Designing a minibinder against a YwqK family antitoxin

The surface covered by this binder was a spread of beta strands bordered by loops, where tyrosine, tryptophan and leucine side chains lay among glutamates and arginines. It belonged to a YwqK family antitoxin from a toxin-antitoxin system of a Marinimicrobia bacterium. Nothing here was measured in a laboratory: the structures and binding effects were all computed predictions.

Target sequence: MVRYISLLLFVGLAWGQNEYNIKHIVDQDSGYMKKFSDEIVNGNIYQMTDDMKIPLGKMKNGKKDGLWTEWYPNKRKLEETYRRGMLDGSVSLYYKTGQKEWRHTYNNGQFEGLCTYWYENGEKMREGNFMCGDSTGKWIWWDKNGRVEKEKKYKNRKNAIWANYNEYVLIETVTEP

Starting binder, 63 residues: MKKETLKILRKFIKTPEYKKLKEEFGSPPAPPVMNALKKKYGLPKNQENLSVVKKFLYGGEEQ

Folding the sequences together gives this model.
Amino acid sequence: MVRYISLLLFVGLAWGQNEYNIKHIVDQDSGYMKKFSDEIVNGNIYQMTDDMKIPLGKMKNGKKDGLWTEWYPNKRKLEETYRRGMLDGSVSLYYKTGQKEWRHTYNNGQFEGLCTYWYENGEKMREGNFMCGDSTGKWIWWDKNGRVEKEKKYKNRKNAIWANYNEYVLIETVTEP
Amino acid sequence: MKKETLKILRKFIKTPEYKKLKEEFGSPPAPPVMNALKKKYGLPKNQENLSVVKKFLYGGEEQ
């Protein structure tokens, strides 16, 4: 009795929770599909490392959805938030120590919103906003002791050092007490 | 495709454009760099290509 009840509850909780090895799926025009198959990927994606399953993220209707995690050889970690296969929400990189290195915001695949950068010691390095891929508003830089080092106000793209791309708008600012 | 992408990335990180981005925004300057790559070189073009770009920029291979 208890055994069957636990099995039924487990099965019910696991429905819609397929698992796929990242090496067995392929990105096609309609989304990710299982290799050599017409099966659209729906469920959890993992990577095999030293015979261990390392969870990467989830897919819904062949599209990345929710939190996705990627590790690099230098032991940095990347966390990305997806919705319907597009970056939407936070994207964060972590130092090998586990301290957050930067956090960026995406809206429907576009780099937009609050961006924060940290030193390895956990103090903020800089913070500001992007809009439509351009820096906007007040940006603050700090030194490794948490003291304000510089402030800039971004407003006009044509004042940016990189005049041939629209992602930067720089205006002159002053440090304020 | 991987080899060509790496060739472009190695060339790009030596440009004045990249160096100025790094000075202004520190390391790693991923979003501004990603926008510049897309605008000038059309990168990334697909998920495999994007994975190579991320590994290069975030994995510490830009040095």
């Amino acid at each position: 009795m208890v055994r069957y009840i636990s099995l039924l509850l487990f099965v019910g909780l696991a429905w819609g929770q397929n698992e796929y090895n990242i090496k067995h799926i392929v990105d096609q025009d309609s989304g990710y599909m299982k290799k050599f198959s017409d099966e659209i990927v729906n469920g959890n994606i993992y990577q095999m490392t030293d015979d261990m399953k390392i969870p990467l993220g989830k897919m819904k209707n062949g599209k990345k959805d929710g939190l996705w995690t990627e590790w690099y050889p230098n032991k940095r970690k990347l966390e990305e938030t997806y919705r319907r296969g597009m970056l939407d929400g936070s994207v964060s990189l972590y130092y090998k120590t586990g301290q957050k290195e930067w956090r960026h915001t995406y809206n429907n695949g576009q780099f937009e919103g609050l961006c924060t950068y940290w030193y390895e010691n956990g103090e903020k390095m800089r913070e500001g906003n992007f809009m439509c891929g351009d820096s906007t508003g007040k940006w603050i830089w700090w030194d490794k002791n948490g003291r304000v080092e510089k402030e800039k106000k971004y407003k006009n793209r044509k004042n940016a050092i990189w005049a041939n791309y629209n992602e930067y708008v720089l205006i002159e600012t002053v440090t304020e007490p | 495709m991987k080899k060509e992408t790496l060739k472009i990335l190695r060339k790009f990180i030596k440009t004045p454009e990249y160096k100025k981005l790094k000075e202004e925004f520190g390391s790693p300057p991923a979003p501004p760099v990603m926008n510049a790559l897309k605008k000038k070189y059309g990168l990334p073009k697909n998920q495999e290509n994007l994975s190579v770009v991320k590994k290069f920029l975030y994995g510490g291979e830009e040095q």

In the starting model, the binder's fourth helix laid Tyr58 against target Tyr72, Leu78, Leu93 and Trp102, and paired Lys54 with target Glu80. Its second and third helices also touched the target. Each mutant was built from the best design so far, the incumbent, and compared with it. Mutations were carried forward only when the mutant ranked higher.

1. At first pass, tyrosine 18 to arginine, lysine 39 to histidine, lysine 54 to tyrosine and glycine 59 to serine together seemed to hurt predicted binding. Binder position 54 exchanged its salt bridge with target Glu80 for contact with target Tyr72, and position 59 lost its backbone hydrogen bond to target Asn74. Binder positions 18 and 39 had no lasting contact before or after. The binder also sat differently, so no single mutation could be blamed.

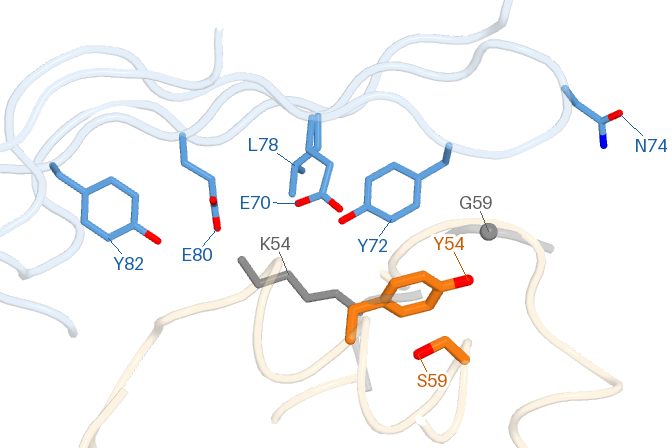
Lysine 54 to tyrosine and glycine 59 to serine, with old side chains in gray, new ones in orange, and target residues including Tyr72, Asn74 and Glu80 in blue. The close-ups each come from a single predicted structure, whose polar contacts are dashed; the text counts only contacts that most of the models share.

2. After tyrosine 18 to phenylalanine, lysine 20 to glycine, glutamine 47 to aspartate and lysine 54 to glutamate, the modelled interface was plausibly far less stable. Binder Gln47 had rested on target Tyr32 and binder Lys54 had paired with target Glu80, but the mutant could not be placed reliably. Repulsion between the new glutamate and Glu80 was one possible cause, untested on its own.

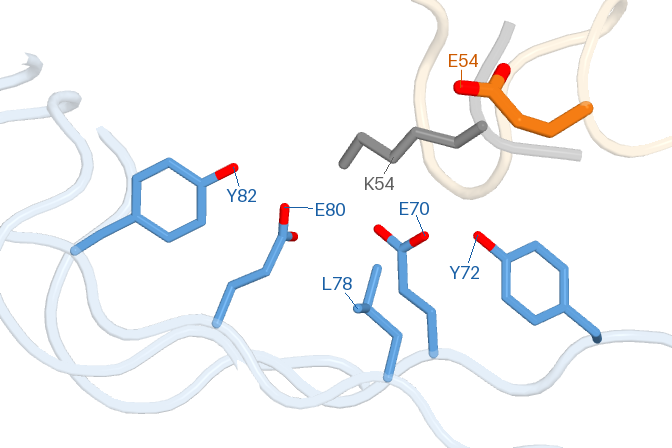
Lysine 54 to glutamate, with target Glu70, Tyr72, Leu78, Glu80 and Tyr82.

3. Relative to the incumbent, serine 27 to threonine was predicted to bind far better. In the loop between the binder's second and third helices, serine had only grazed target Glu101. Threonine hydrogen-bonded to target Arg76 and Glu101, leaned on Leu93, and made backbone hydrogen bonds to Glu101 and Trp102. The binder shifted, bringing its Phe25 onto target Tyr117 and its Pro32 onto target Trp162. Threonine keeps serine's hydroxyl while adding a methyl branch that favors an extended backbone, which may have suited a loop lying against a strand. This mutant became the incumbent.

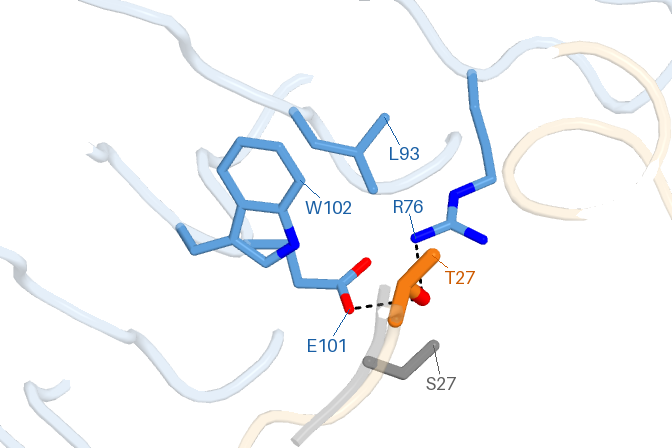
Serine 27 to threonine, with the old binder laid onto the new pose beside target Arg76, Leu93, Glu101 and Trp102.

4. As a result of lysine 54 to phenylalanine, much predicted affinity was lost. In the incumbent, this fourth-helix lysine formed salt bridges with target Glu70 and Glu80 and lay along Tyr72 and Leu78, despite the like charge of target Lys64 nearby. Phenylalanine met target Leu78, Val91 and Trp102 in a different binding arrangement. Hydrophobic contact was apparently a poor substitute for a positive charge beside those glutamates.

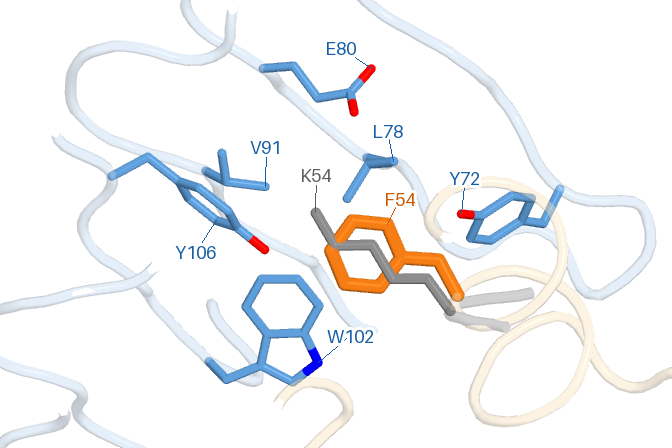
Lysine 54 to phenylalanine, with the old binder overlaid on the new pose near target Leu78, Glu80, Val91 and Trp102.

5. For valine 33 to alanine, the predicted outcome was a large loss of affinity. Neither residue, in the binder's third helix, touched the target consistently, so direct contacts did not explain it. The binder shifted and gained contacts with target Trp102 and Trp139, but its Thr27 lost hold of target Arg76 and Leu93. Valine may have supported the shape that positioned the loop.

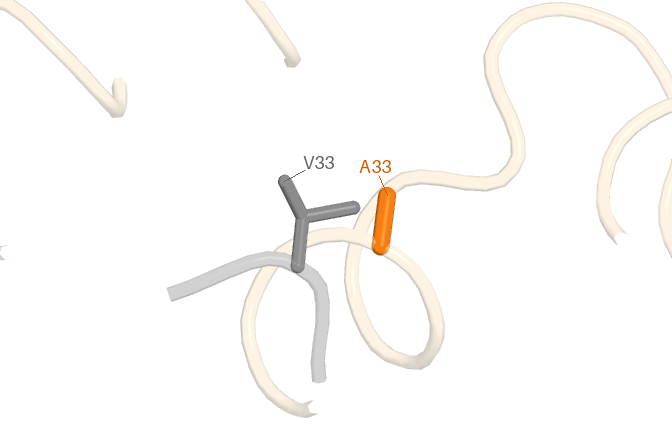
Valine 33 to alanine, with the old binder laid onto the new pose and no target residue close enough to draw.

6. Lysine 20 to leucine seemed to make no difference to predicted binding. Both side chains, on the binder's second helix, rested against target Ile161. The hydrocarbon stem of lysine probably already offered what leucine could, and the incumbent kept its lysine.

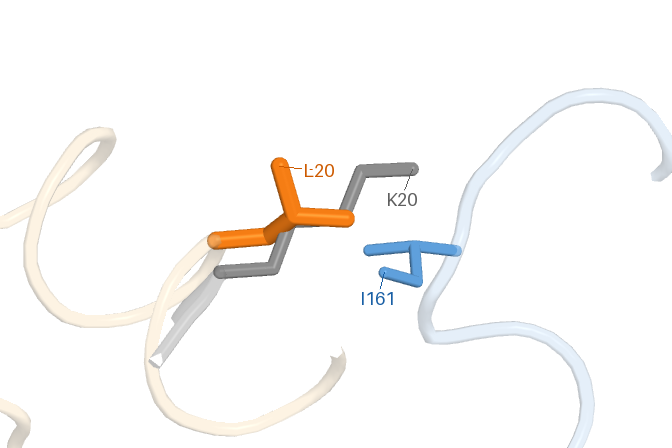
Lysine 20 to leucine, beside target Ile161.

7. With phenylalanine 25 to tyrosine, glycine 26 to proline, proline 32 to aspartate and lysine 39 to glutamate, the computed interface looked far less stable. Binder Phe25 had nestled against target Tyr117, Phe130 and Trp162, whereas tyrosine found no steady partner, nor did binder Pro26 or Glu39. In the shifted complex, binder Asp32 reached target Phe111, Phe130 and Trp162 and formed a salt bridge with Arg126. Losing the aromatic packing may have outweighed that gain, though the mutations were not separated.

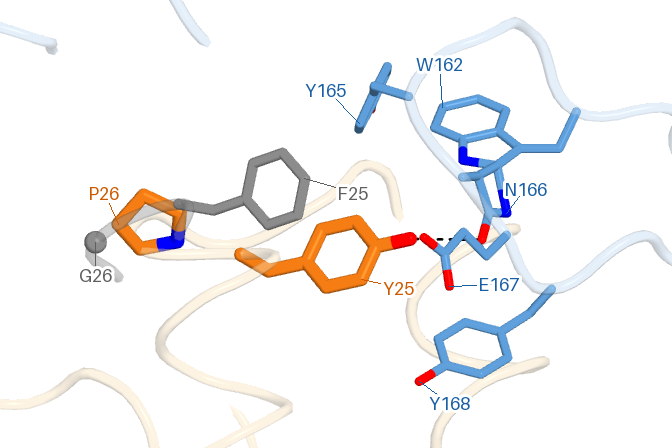
Phenylalanine 25 to tyrosine and glycine 26 to proline, with the old binder overlaid on the new pose near target Trp162, Tyr165 and Tyr168.

8. Compared with the incumbent, proline 29 to lysine was expected to bind worse. The binder's loop proline had lain against target Trp102 and His104. Lysine kept both and added packing and a hydrogen bond with target Tyr117. However, the binder moved, and although it gained other contacts, its Phe25 left target Tyr117 and its Thr27 lost the bond to target Arg76. The rigidity of proline may have mattered more than the reach of lysine.

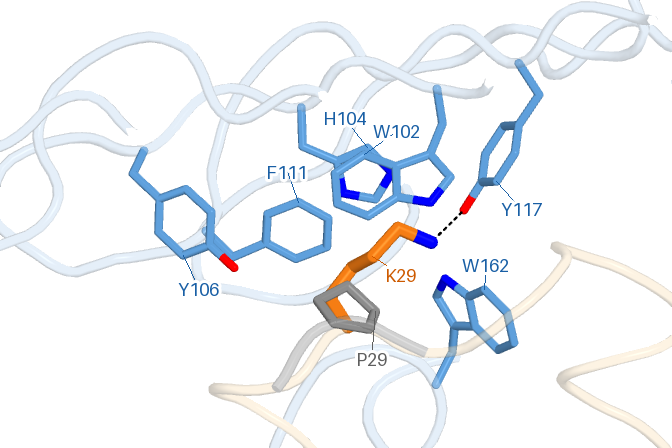
Proline 29 to lysine, among target residues including Trp102, His104 and Tyr117.

9. Glutamate 24 to asparagine, glycine 26 to glutamine, lysine 38 to arginine and glycine 59 to tyrosine together cost a great deal of predicted affinity. Binder Glu24 had made a backbone hydrogen bond to target Arg126, both glycines had skimmed the target, and binder Lys38 had no regular partner. No trustworthy arrangement emerged for the mutant, leaving the cause open.

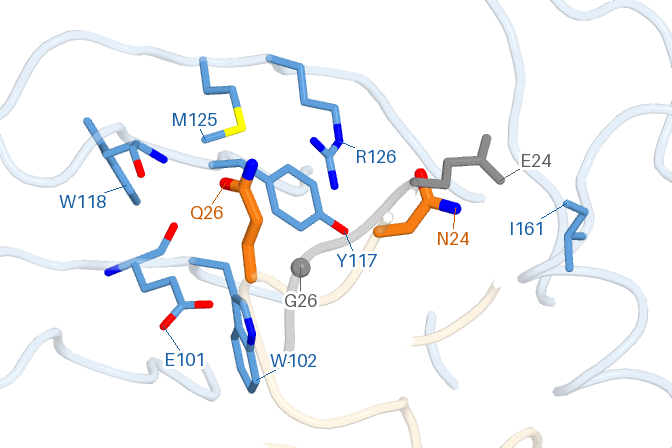
Glutamate 24 to asparagine and glycine 26 to glutamine, with the mutant laid onto the earlier pose near target Glu101, Tyr117 and Arg126.

10. For glutamate 17 to lysine, asparagine 35 to threonine, alanine 36 to glutamate and glutamine 47 to serine, the prediction was a loss of affinity. Binder positions 17 and 36 lost touch with target Tyr165, while binder Thr35 met target Gly133. Binder Ser47 hydrogen-bonded to target Asp27 but lacked glutamine's contact with Tyr32. A shift again separated binder Thr27 from target Arg76 and Leu93, which may have contributed.

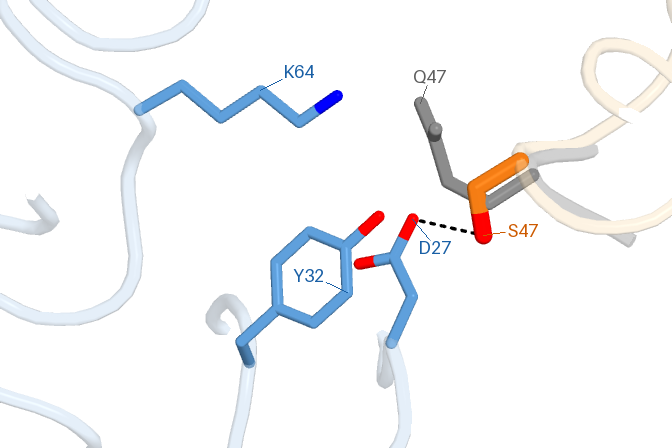
Glutamine 47 to serine, with target Asp27, Tyr32 and Lys64.

11. Glycine 26 to methionine appeared to help predicted binding. The binder's loop glycine had only brushed target Glu101 and Arg126, whereas methionine stretched across Glu101, Tyr117 and Met125. Binder Phe25 gave up its own contact with target Tyr117. A flexible, nonpolar side chain probably covered surface that glycine had left open. The new incumbent carried Met26 and Thr27.

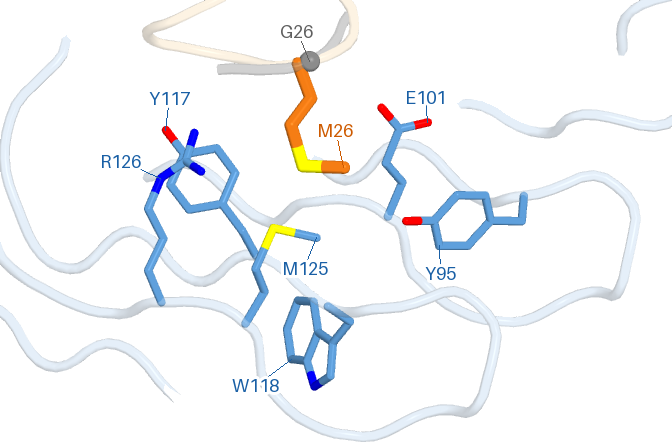
Glycine 26 to methionine, with target residues including Glu101, Tyr117 and Met125.

12. Following threonine 27 to isoleucine, alanine 36 to methionine, asparagine 46 to lysine and glutamine 47 to isoleucine, the modelled interface was plausibly less stable. Binder Ile27 touched target Arg76 and Leu93 and kept the backbone bond to Trp102, but the hydrogen bonds to Arg76 and Glu101 disappeared. Binder Met36 stayed on target Tyr165, binder Lys46 reached target Glu172, and binder position 47 exchanged target Asp27 and Tyr32 for Ile171. Isoleucine has threonine's branch without its hydroxyl, a reasonable suspect among these changes.

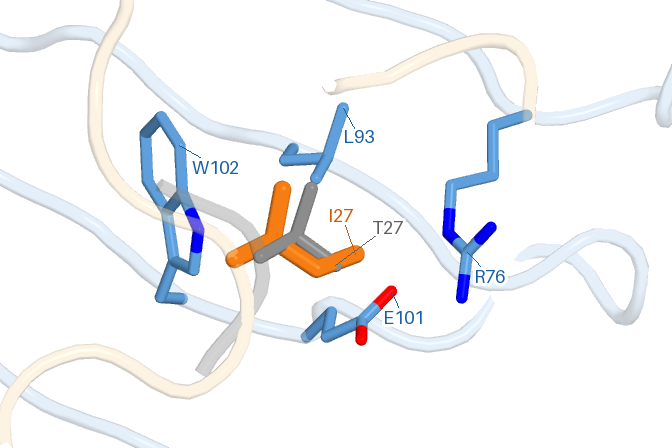
Threonine 27 to isoleucine, with target Arg76, Leu93, Glu101 and Trp102.

13. Against the incumbent, lysine 55 to phenylalanine was predicted to bind far worse. This fourth-helix lysine had scarcely reached target Tyr72, and phenylalanine made no persistent contact, yet the whole binder docked differently. The local contacts did not account for so large an effect.

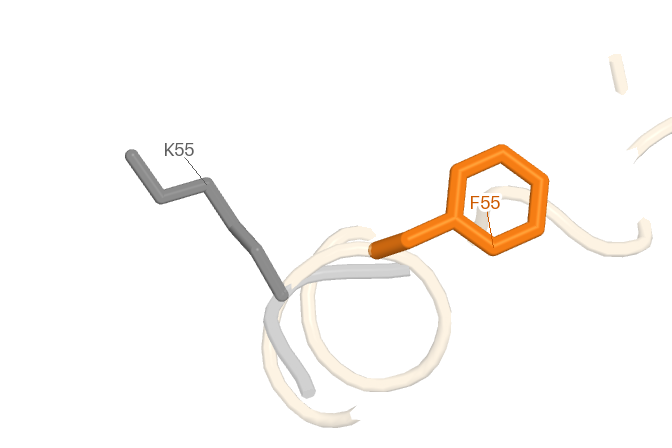
Lysine 55 to phenylalanine, with the old binder overlaid on the new pose and no target residue near enough to show.

14. Through methionine 26 to histidine, leucine 50 to isoleucine, lysine 54 to phenylalanine and tyrosine 58 to isoleucine, computed affinity fell sharply. The mutant had no dependable placement, so its contacts were unknown. It lacked the methionine that covered target Tyr117, the lysine that paired with target Glu70 and Glu80, and the ring that met target Tyr72, Leu78, Leu93 and Trp102. The mutation at binder position 54 had already fared badly alone, so the cost of the others remained uncertain.

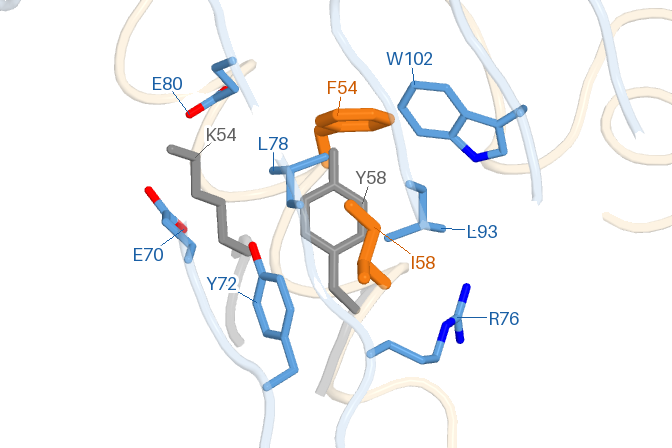
Tyrosine 58 to isoleucine and lysine 54 to phenylalanine, with target residues including Tyr72, Leu78, Glu80 and Trp102.

15. For leucine 50 to tyrosine, the predicted outcome was essentially unchanged affinity. On the binder's fourth helix, leucine had no steady target partner, while tyrosine hydrogen-bonded to target Glu80 and touched Leu170. Meanwhile binder Gln47 lost its hydrogen bond to target Tyr32, and binder Lys54 came off target Leu78. The gains and losses may have cancelled, and the incumbent stayed.

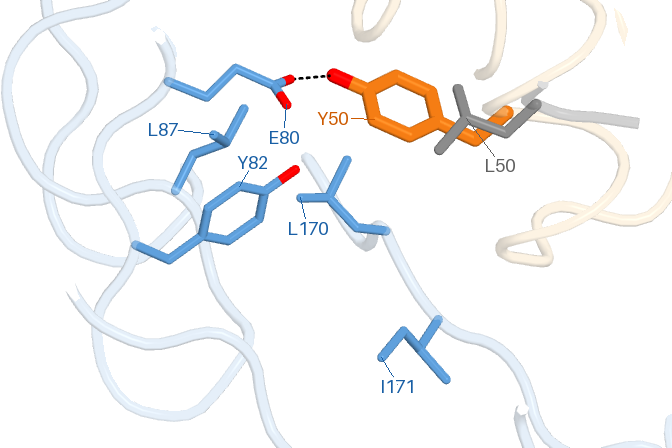
Leucine 50 to tyrosine, with target Glu80, Tyr82, Leu87, Leu170 and Ile171.

16. Glutamate 24 to lysine, proline 31 to threonine, proline 32 to glutamine and leucine 50 to tyrosine together seemed to improve predicted binding. Binder Lys24 kept the backbone bond to target Arg126 and added contact with Phe130, a hydrogen bond to the Gly133 backbone and a salt bridge with Asp134. In the binder's third helix, Thr31 added a hydrogen bond to the existing contact with target Tyr106, and position 32 moved from target Trp162 to Phe111. Binder Tyr50 bonded to target Glu80 and lay against Ile171. All four mutations entered the incumbent, with the credit undivided.

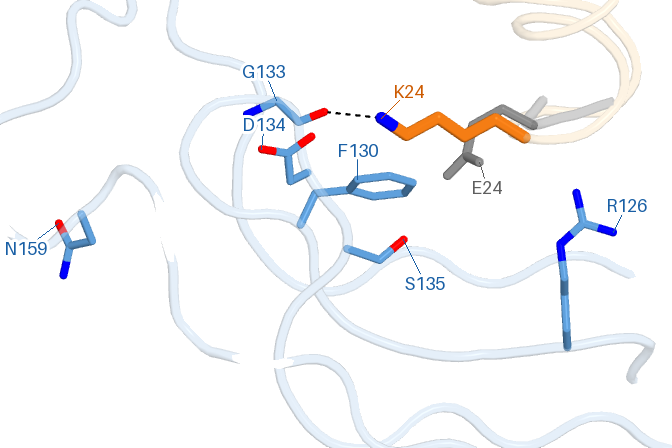
Glutamate 24 to lysine, with target residues including Arg126, Phe130, Gly133 and Asp134.

17. After lysine 24 to glutamate, the modelled interface was plausibly as stable as before. This reversal removed the contacts with target Phe130, Gly133 and Asp134, leaving the backbone bond to Arg126. The salt bridge therefore seemed to contribute little. Since binder Tyr50 had also been neutral alone, the preceding gain probably involved Thr31, Gln32 or a combination of mutations. The incumbent retained Lys24.

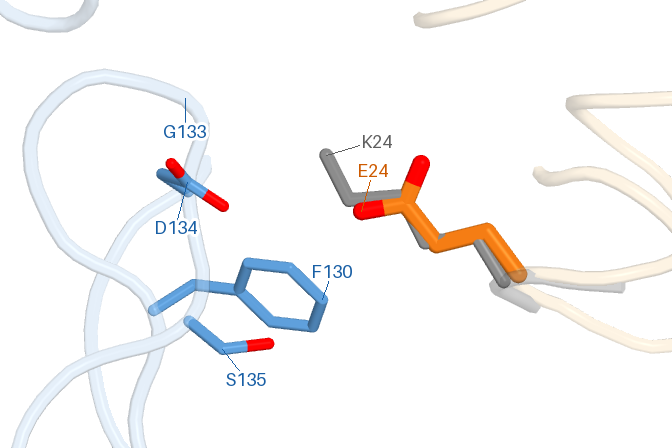
Lysine 24 to glutamate, with target Phe130, Gly133, Asp134 and Ser135.

The best design overall was mutant 16, which had a confidently modelled interface and was predicted to bind far better than the starting binder. It carried glutamate 24 to lysine, glycine 26 to methionine, serine 27 to threonine, proline 31 to threonine, proline 32 to glutamine and leucine 50 to tyrosine.

Final binder sequence: MKKETLKILRKFIKTPEYKKLKEKFMTPPATQVMNALKKKYGLPKNQENYSVVKKFLYGGEEQ

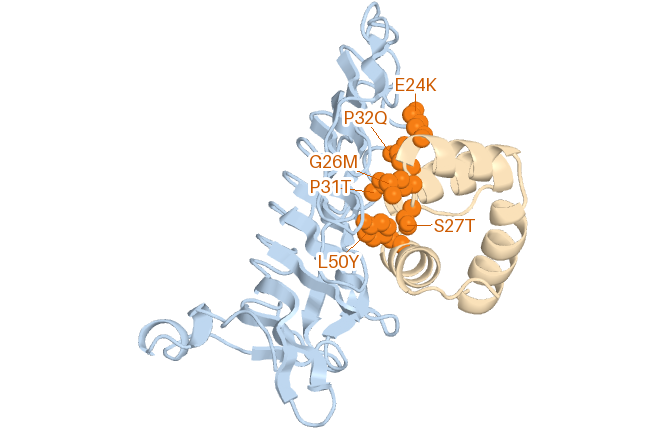
The whole final complex, with the target in pale blue, the binder in pale orange and side chains that differ from the start as orange spheres.

The predictions favored a binder that engaged this target through both a loop and the fourth helix. In the binder's loop, the clearest preferences were threonine at 27, offering a hydroxyl to target Glu101 and nonpolar contact to Leu93, and methionine at 26, covering target Tyr117 and Met125. Proline was preferred to lysine at 29, against target Trp102 and His104. Binder Phe25, Thr31 and Gln32 met the neighboring aromatic surface, though they were varied only in groups.

On the binder's fourth helix, the predictions favored a positively charged lysine at 54 beside target Glu70 and Glu80. The aromatic Tyr58 occupied the adjacent hydrophobic patch, but was never tested alone. Binder positions 20, 24 and 50 tolerated the single substitutions tried. The changes to avoid were phenylalanine at 54 or 55, alanine at 33 and lysine at 29, each of which moved the binder and lowered predicted affinity, even where new contacts appeared.